Researcher: A glutamate juts from a helix of our target, the divalent-cation tolerance protein CutA, where an arginine and a phenylalanine of an 82-residue minibinder meet it.

The target sequence is: MTDICIVHCTTDSQENAEVIATQLIEQRLAACVQIVPGITSVYRWDNKLAQDQEWLLLIKTHRQLLDRAEQLVNALHSYDVPQWVVVAAETVSPAYGTWVEQELNIEKRN

The starting binder is: RKKKWELQDELYDEKYELTIRIFVSKKNNYLIVLLSGGRVRFVAFLKAGKRLSESQWERAAELVVEAYVNGEDSVDLSDVVR

Structure prediction before any mutation:
């Protein structure tokens, strides 16, 4: 088990996805953000079935940064209550893990 | 899923070929987004606490562009809110 996390978050436009991704990277709260256009979201809203085209963000970050990353995303997100689902990476390759921790300025905790 | 941001204005800086989009929320937070070639290049966020005038958000846009072109990683927008 690693401290590296992938966060699943969706938004309603390419522009908002890029706003979020750019700020996560600039503030070193994510090492990489993948933006997947053209997803279909099916859900219940106001007790009615809804279906929308959305953008999926895959946010590569670290367990220590999750609260700060969520706060930033909530501030920038086009929805009042965005999806925020954290998945811990079981393993990562050593080189990838090192790169992620370097980009995030991760220091050993005491 | 309620939309938080309302587009207030869209400006263009011919010198740097930047599009500037200015959004406001119901809580009077402002989001200033710089685009080039259809891609987001820089983002600034301001908790204004009140509705800004057109001259105020245009001044904020000028400061954001200046910070971006100078390679700064932050911009102080506090003087815009008076």
């Amino acid at each position: 088990m690693t401290d590296i996390c992938i966060v699943h978050c969706t938004t309603d436009s390419q522009e908002n996805a890029e706003v979020i991704a750019t700020q996560l990277i600039e503030q070193r709260l994510a090492a990489c953000v993948q933006i997947v256009p053209g997803i279909t979201s099916v859900y219940r809203w106001d007790n009615k079935l809804a279906q929308d085209q959305e953008w999926l963000l895959l946010i590569k970050t670290h367990r220590q940064l999750l609260d700060r990353a969520e706060q930033l995303v909530n501030a920038l997100h086009s929805y009042d209550v965005p999806q925020w689902v954290v998945v811990a990476a079981e393993t990562v390759s050593p080189a990838y893990g090192t790169w992620v921790e370097q980009e995030l300025n991760i220091e050993k905790r005491n | 899923r309620k939309k938080k941001w309302e587009l207030q204005d869209e400006l263009y800086d011919e010198k740097y070929e930047l599009t500037i989009r200015i959004f406001v929320s119901k809580k009077n937070n402002y989001l200033i987004v710089l685009l080039s070639g259809g891609r987001v290049r820089f983002v600034a966020f301001l908790k204004a606490g009140k509705r800004l005038s057109e001259s105020q958000w245009e001044r904020a846009a000028e400061l954001v562009v200046e910070a971006y072109v100078n390679g700064e990683d932050s911009v102080d927008l506090s003087d815009v809110v008076r």

How do they fit together?

Modeller: These structures and outcomes are all predictions, so experiments might show something different. That glutamate is target Glu15. The binder's strands lie against its helix, which also carries Glu18 and Val19. The binder's positively charged N-terminal loop reaches target Tyr43, Glu54 and the stretch from Asn74 to Asp80.

Researcher: The first step is R1W+W5A. Binder Arg1 rests against target Tyr43 and Tyr79 and forms a salt bridge with Glu54, while binder Trp5 hydrogen-bonds to the backbone of target Leu76. True or false: the variant and the start are predicted to bind about equally?

Modeller: False; the variant is predicted to bind far worse, and it has no reliable pose. Losing those polar contacts may unseat the loop, but neither mutation can be blamed alone.

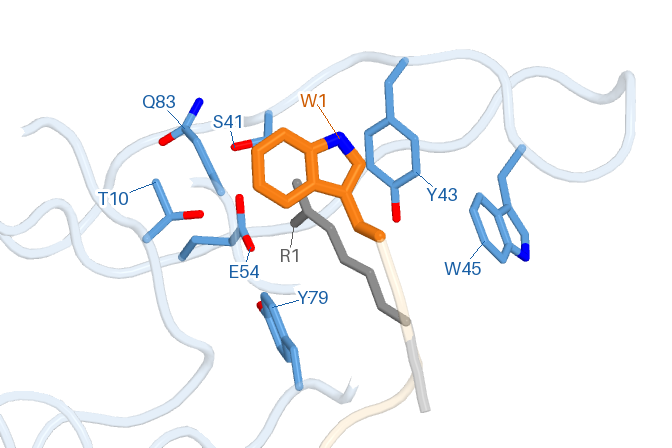
R1W, with the old side chain gray, the new one orange, and target residues including Tyr43, Glu54 and Tyr79 blue. The close-ups each come from a single predicted structure, whose polar contacts are dashed; only those that persist from model to model count as bonds in the text.

Researcher: K2R changes binder Lys2, whose backbone hydrogen-bonds to that of target Asp80. Is the expected binding stronger or weaker than the start's?

Modeller: Neither; it is equivalent. A salt bridge to Asp80 replaces the backbone bond, apparently an even trade, so Lys2 stays.

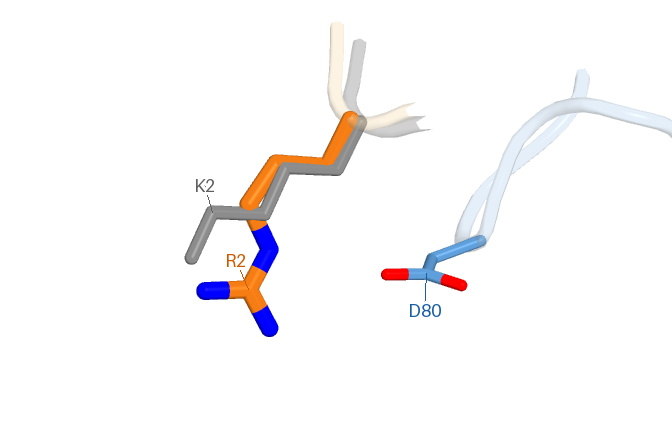
K2R beside target Asp80.

Researcher: R1M removes the charge that pairs with target Glu54, beside Tyr43 and Tyr79. Is this a stronger binder in the predictions?

Modeller: No, it binds about as well. Methionine keeps only the contact with Tyr79, which suggests that the salt bridge is dispensable. The start remains the best design so far.

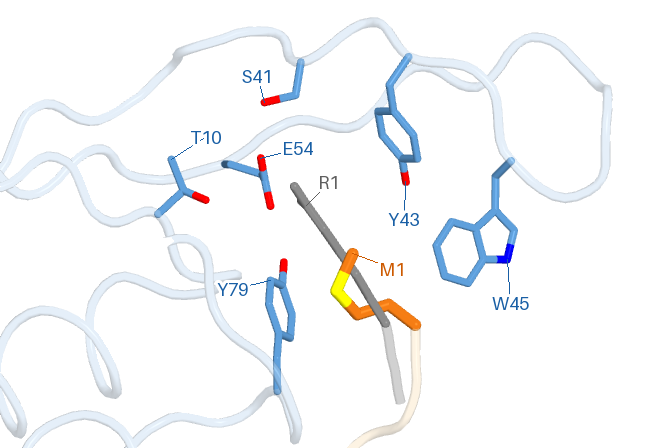
R1M among target Tyr43, Glu54 and Tyr79.

Researcher: L31Y enlarges a binder strand residue that just grazes target Val19 and Leu76. Is it true that predicted binding stays about equal?

Modeller: No, it is worse, and the binder cannot be placed with confidence. Tyrosine may be too large or polar for that hydrophobic spot.

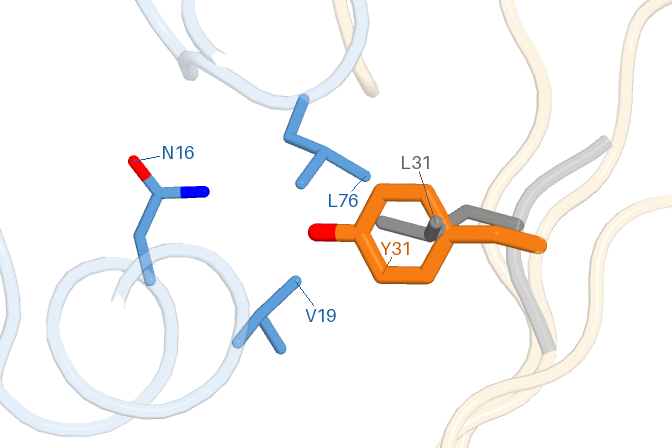
L31Y near target Asn16, Val19 and Leu76.

Researcher: R1Y+K4T replaces binder Arg1, with its tyrosine and glutamate contacts, and binder Lys4, which hydrogen-bonds to the target backbone at Asn74, His77 and Ser78. Which does the model expect, stronger or weaker binding?

Modeller: Far weaker, with no dependable pose. Threonine probably cannot reach as lysine does, but the tyrosine could equally be responsible.

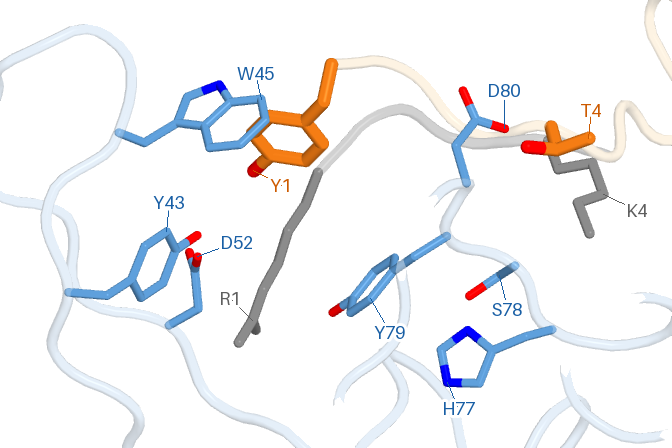
R1Y+K4T laid onto the earlier design's pose, with target Tyr43, His77, Ser78 and Tyr79.

Researcher: V40N alters a binder strand. Val40 sits against target Glu18 and Val19, and its backbone hydrogen-bonds to Glu18. Is the variant predicted to bind more strongly?

Modeller: No, far more weakly, and no clear binding arrangement emerges. A polar amide is probably a poor partner for Val19 and the carbon stem of Glu18.

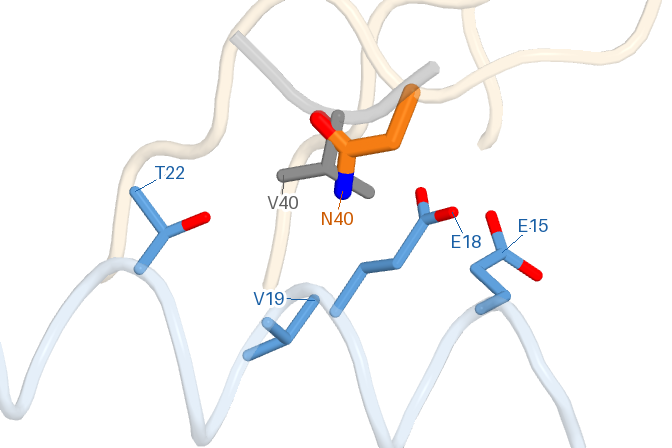
V40N facing target Glu15, Glu18, Val19 and Thr22.

Researcher: V40R puts a positive charge in place of that same valine, next to target Glu18. Suppose I claim that modelled binding matches the start's.

Modeller: That is false; it is far worse, without a trustworthy pose. Despite the acidic neighbours, there may be no room for arginine where the binder's backbone comes so close to the helix.

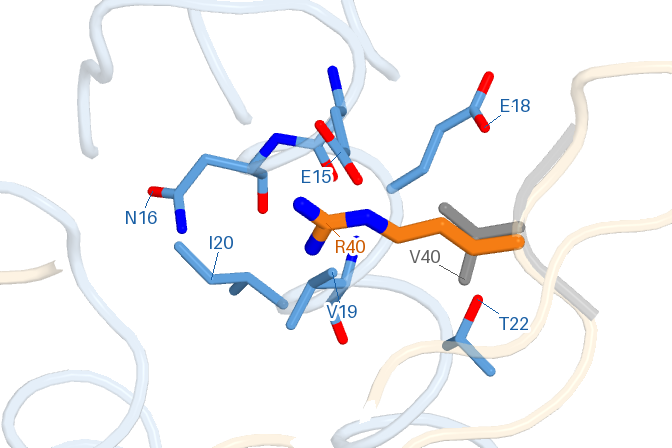
V40R laid onto the earlier design's pose, near target Glu15, Glu18 and Val19.

Researcher: R1K substitutes lysine for the arginine touching target Tyr43, Tyr79 and Glu54. Is the prediction stronger or weaker?

Modeller: Neither; predicted binding is equivalent. Lysine keeps those contacts, probably because it also has a flexible stem and a positive tip. Binder Leu31 gains contact with target Val19, and binder Val40 with target Glu15, without evident benefit. Arg1 stays.

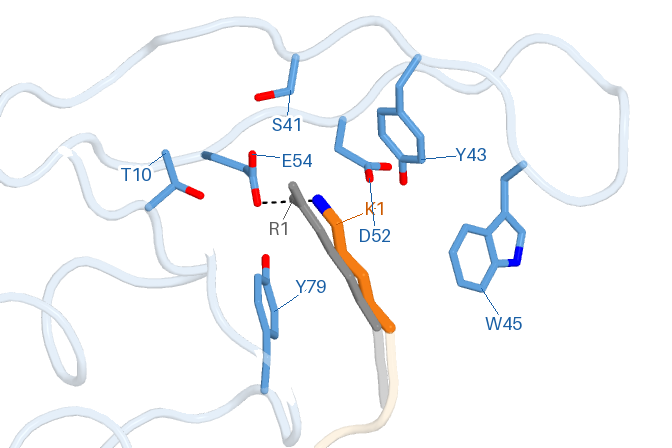
R1K with target Tyr43, Glu54 and Tyr79.

Researcher: R1L offers those same target residues a leucine instead of arginine. Is it expected to bind more strongly?

Modeller: No, far more weakly, and its placement is uncertain. Lost charge alone cannot explain this, since methionine is tolerated. I infer that the position suits a long, unbranched side chain.

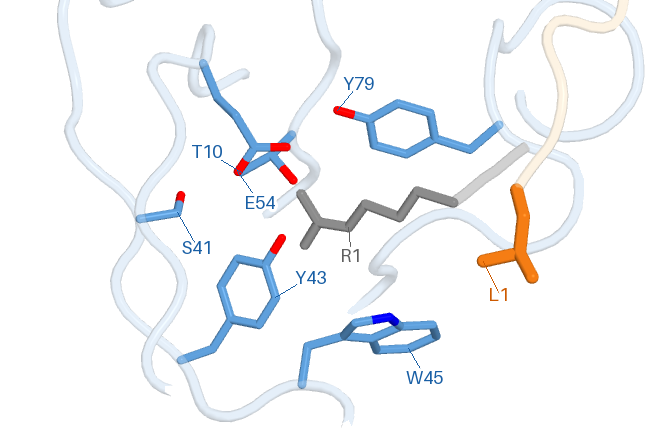
R1L near target Tyr43, Trp45, Glu54 and Tyr79.

Researcher: Still working from the start, W57R changes a binder helix residue with no lasting target contact. True or false: predicted binding is about equal?

Modeller: False; it is better, and W57R is carried forward. Arg57 makes no consistent contact either, though binder Val33 and Val40 now lean on target Glu15. Extra positive charge might suit this acidic site, but the contacts give no direct explanation.

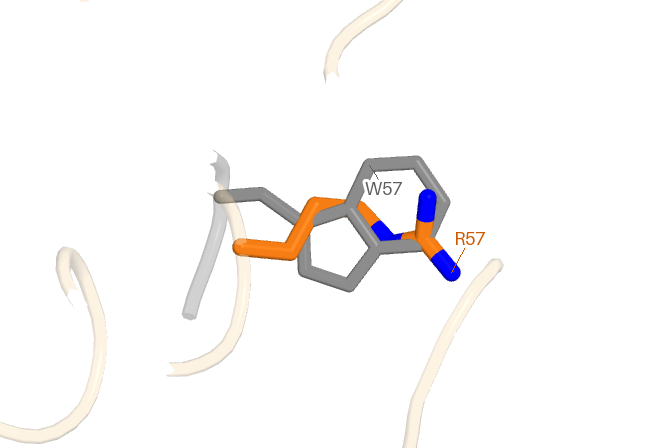
W57R, with no target residue close enough to draw.

Researcher: F23W replaces the binder strand phenylalanine lying against target Glu15. Is it modelled as stronger or weaker than the best design so far?

Modeller: Far stronger, so it joins W57R. Trp23 hydrogen-bonds to Glu15, while binder Arg21 loses its packing against that glutamate. The likely advantage is tryptophan's ring NH, which offers the carboxylate a donor that phenylalanine lacks.

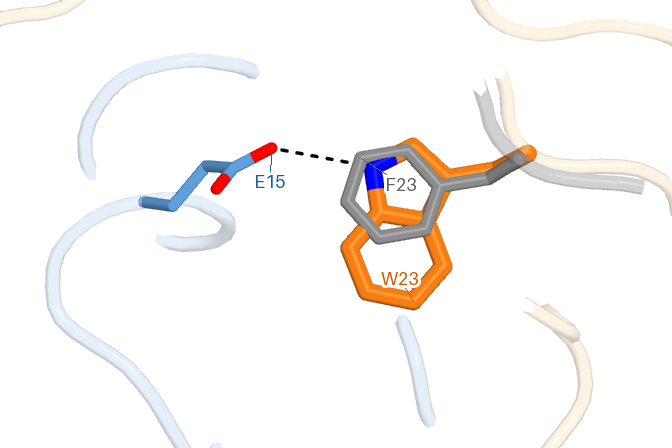
F23W beside target Glu15.

Researcher: K47E reverses the charge of a binder strand residue with no regular partner on the target. Does predicted binding strengthen?

Modeller: No, it stays about the same, and Lys47 is retained. Glu47 also finds no partner, and the result suggests that overall charge alone is a poor guide.

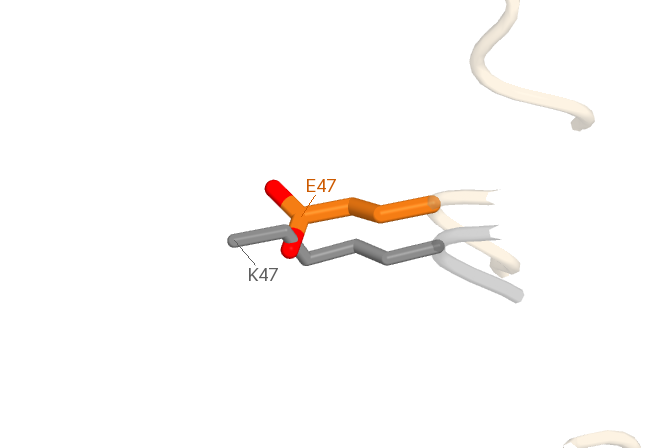
K47E, with no target residue near enough to show.

Researcher: In F45L+D73K, binder Phe45 only brushes target Ala75 and Leu76, and binder Asp73 sits in a loop near the similarly charged target Glu26. Is it fair to expect about equal binding?

Modeller: No, the variant is predicted to bind better, and both mutations are kept. Lys73 forms a salt bridge with Glu26, while Leu45 just skims Ala75. Turning repulsion into attraction is a plausible reason, though neither mutation is tested alone.

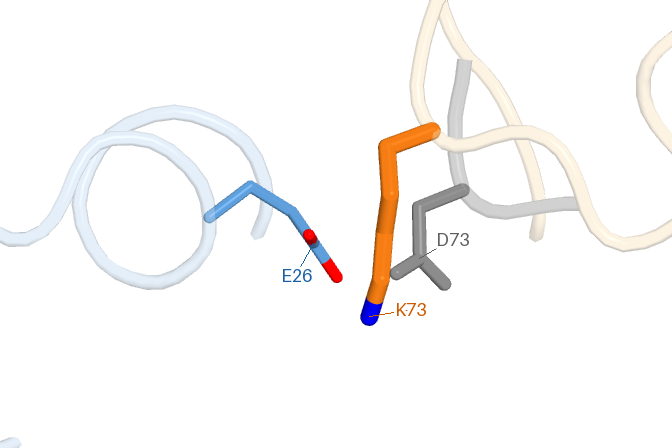
D73K beside target Glu26.

Researcher: K2E+W23Y changes binder Lys2, which touches target Asp80 and bonds to its backbone, and binder Trp23, which touches and hydrogen-bonds to target Glu15. Stronger or weaker, by the predictions?

Modeller: Neither; it is equivalent, and the pair is left out. Glu2 keeps the backbone bond despite the like charge nearby, and Tyr23 keeps both interactions with Glu15, presumably donating through its hydroxyl. Binder Arg1 gains contact with target Tyr43, while binder Trp5 loses target His77 and Ser78. Opposing effects could be cancelling.

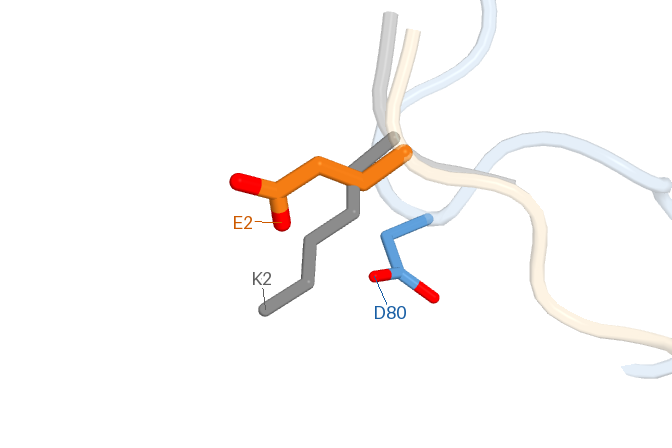
K2E next to target Asp80.

Researcher: V40I adds a carbon to binder Val40, now nestled against target Glu15, Glu18 and Val19, with its backbone bonded to Glu18. Is this predicted to be a stronger binder?

Modeller: No, a far weaker one. Isoleucine still touches Glu18 and Val19 but loses Glu15 and the backbone bond. Binder Val33 also parts from Glu15, and binder Arg39 loses its salt bridge to Glu18. Even this little extra bulk seems to push the strand off the helix.

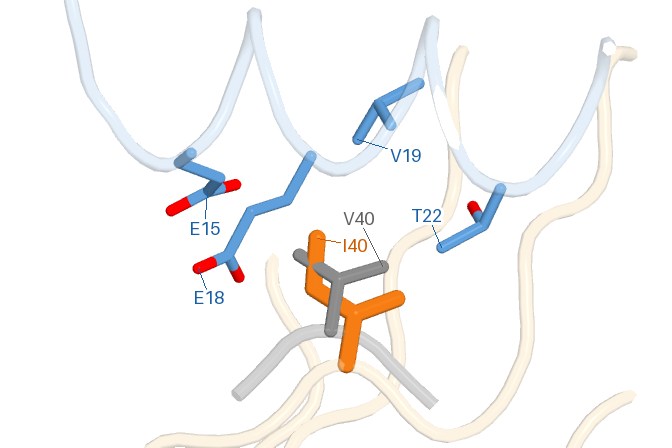
V40I against target Glu15, Glu18, Val19 and Thr22.

Researcher: W5Y replaces binder Trp5, which hydrogen-bonds to the target backbone at Leu76 and His77 and rests on Ser78. True or false: computed binding roughly equals that of the best design so far?

Modeller: True, so Trp5 stays. Tyr5 bonds to the backbone of target Ala75 and lies against Leu76. Binder Lys4 loses its bond to target His77 but gains contact with Tyr79 and Asp80. The loop appears able to adjust to another aromatic donor.

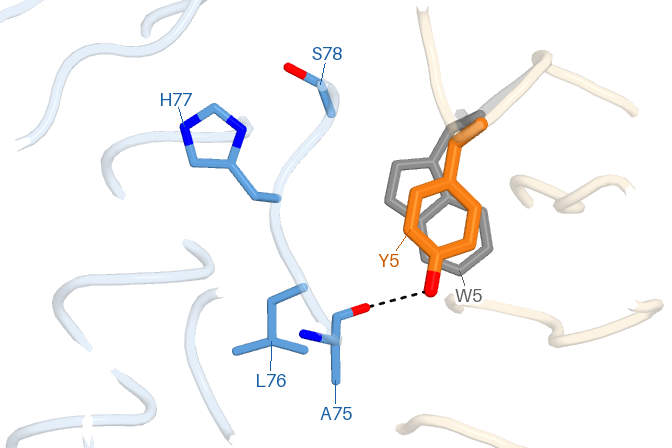
W5Y alongside target Ala75, Leu76, His77 and Ser78.

Researcher: K4Y+V43Y changes binder Lys4, bonded to the target backbone at Asn74, His77 and Ser78, and binder Val43, a strand residue against target Val19 and Gln23. Should we expect stronger or weaker binding?

Modeller: Far weaker, with no convincing predicted pose. Lost lysine bonds or crowding at the helix could explain it, but this step cannot separate them.

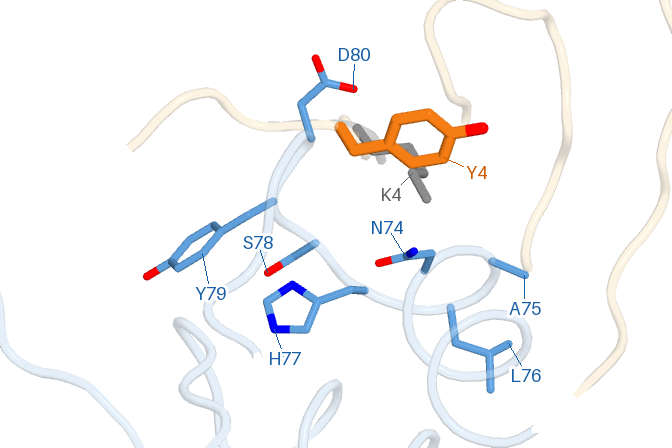
K4Y near the target stretch from Asn74 to Asp80.

Researcher: K2R comes up again, now in the best design so far, where binder Lys2 touches target Asp80 and bonds to its backbone. Is predicted binding stronger?

Modeller: No, about the same, so lysine remains. Arginine preserves both contacts, and a bond between backbones probably depends little on the side chain.

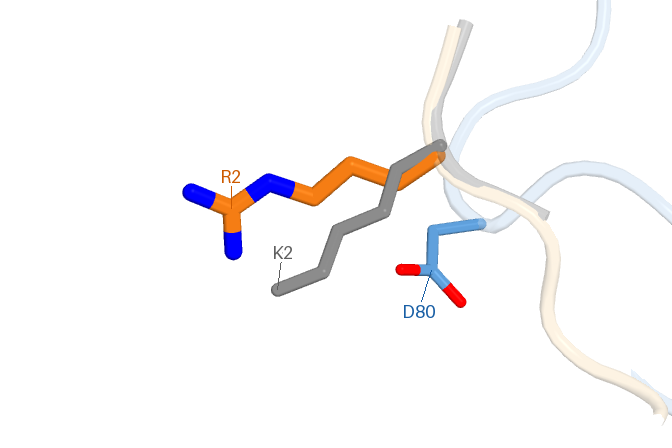
K2R with target Asp80.

Researcher: Which design comes out best overall?

Modeller: The one carrying F23W+F45L+W57R+D73K. It is predicted to bind far better than the start, with a confidently modelled interface.

Its sequence is: RKKKWELQDELYDEKYELTIRIWVSKKNNYLIVLLSGGRVRFVALLKAGKRLSESQRERAAELVVEAYVNGEKSVDLSDVVR

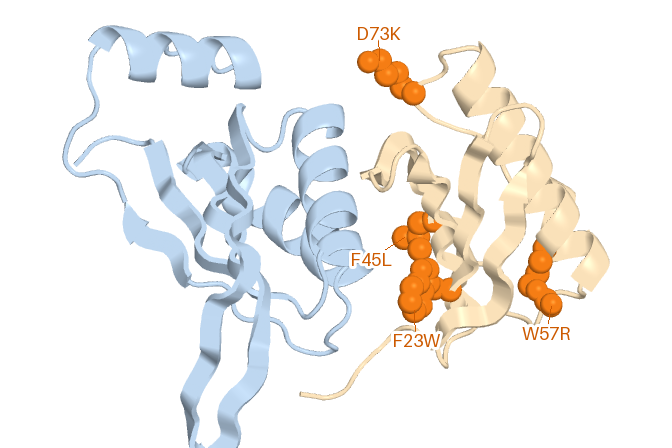
The whole final complex, with the target pale blue, the binder pale orange and the side chains that differ from the start as orange spheres.

Researcher: What does this target want from a binder?

Modeller: The predictions favor a close fit to the target helix, with compact hydrophobic side chains around Val19, supplied by binder Leu31, Val33, Val40 and Val43. Position 40 looks especially strict, since asparagine, arginine and even isoleucine fare far worse than valine. Tyrosine at 31 is also disfavored.

For that helix's glutamates, they favor an aromatic hydrogen-bond donor at binder position 23, facing target Glu15, along with positive partners: binder Arg21 for Glu15, Arg39 for Glu18 and Lys73 for Glu26. The gain with Lys73 is shared with Leu45, and the benefit of binder Arg57 remains unexplained.

In the binder's N-terminal loop, they favor a long, flexible side chain at position 1, whether arginine, lysine or methionine, and disfavor leucine. Position 2 is permissive, Lys3 pairs with target Asp12, and position 5 accepts tryptophan or tyrosine to bond with the target backbone. Keeping Lys4 and avoiding aromatics at position 1 also look prudent, though that advice rests on paired mutations.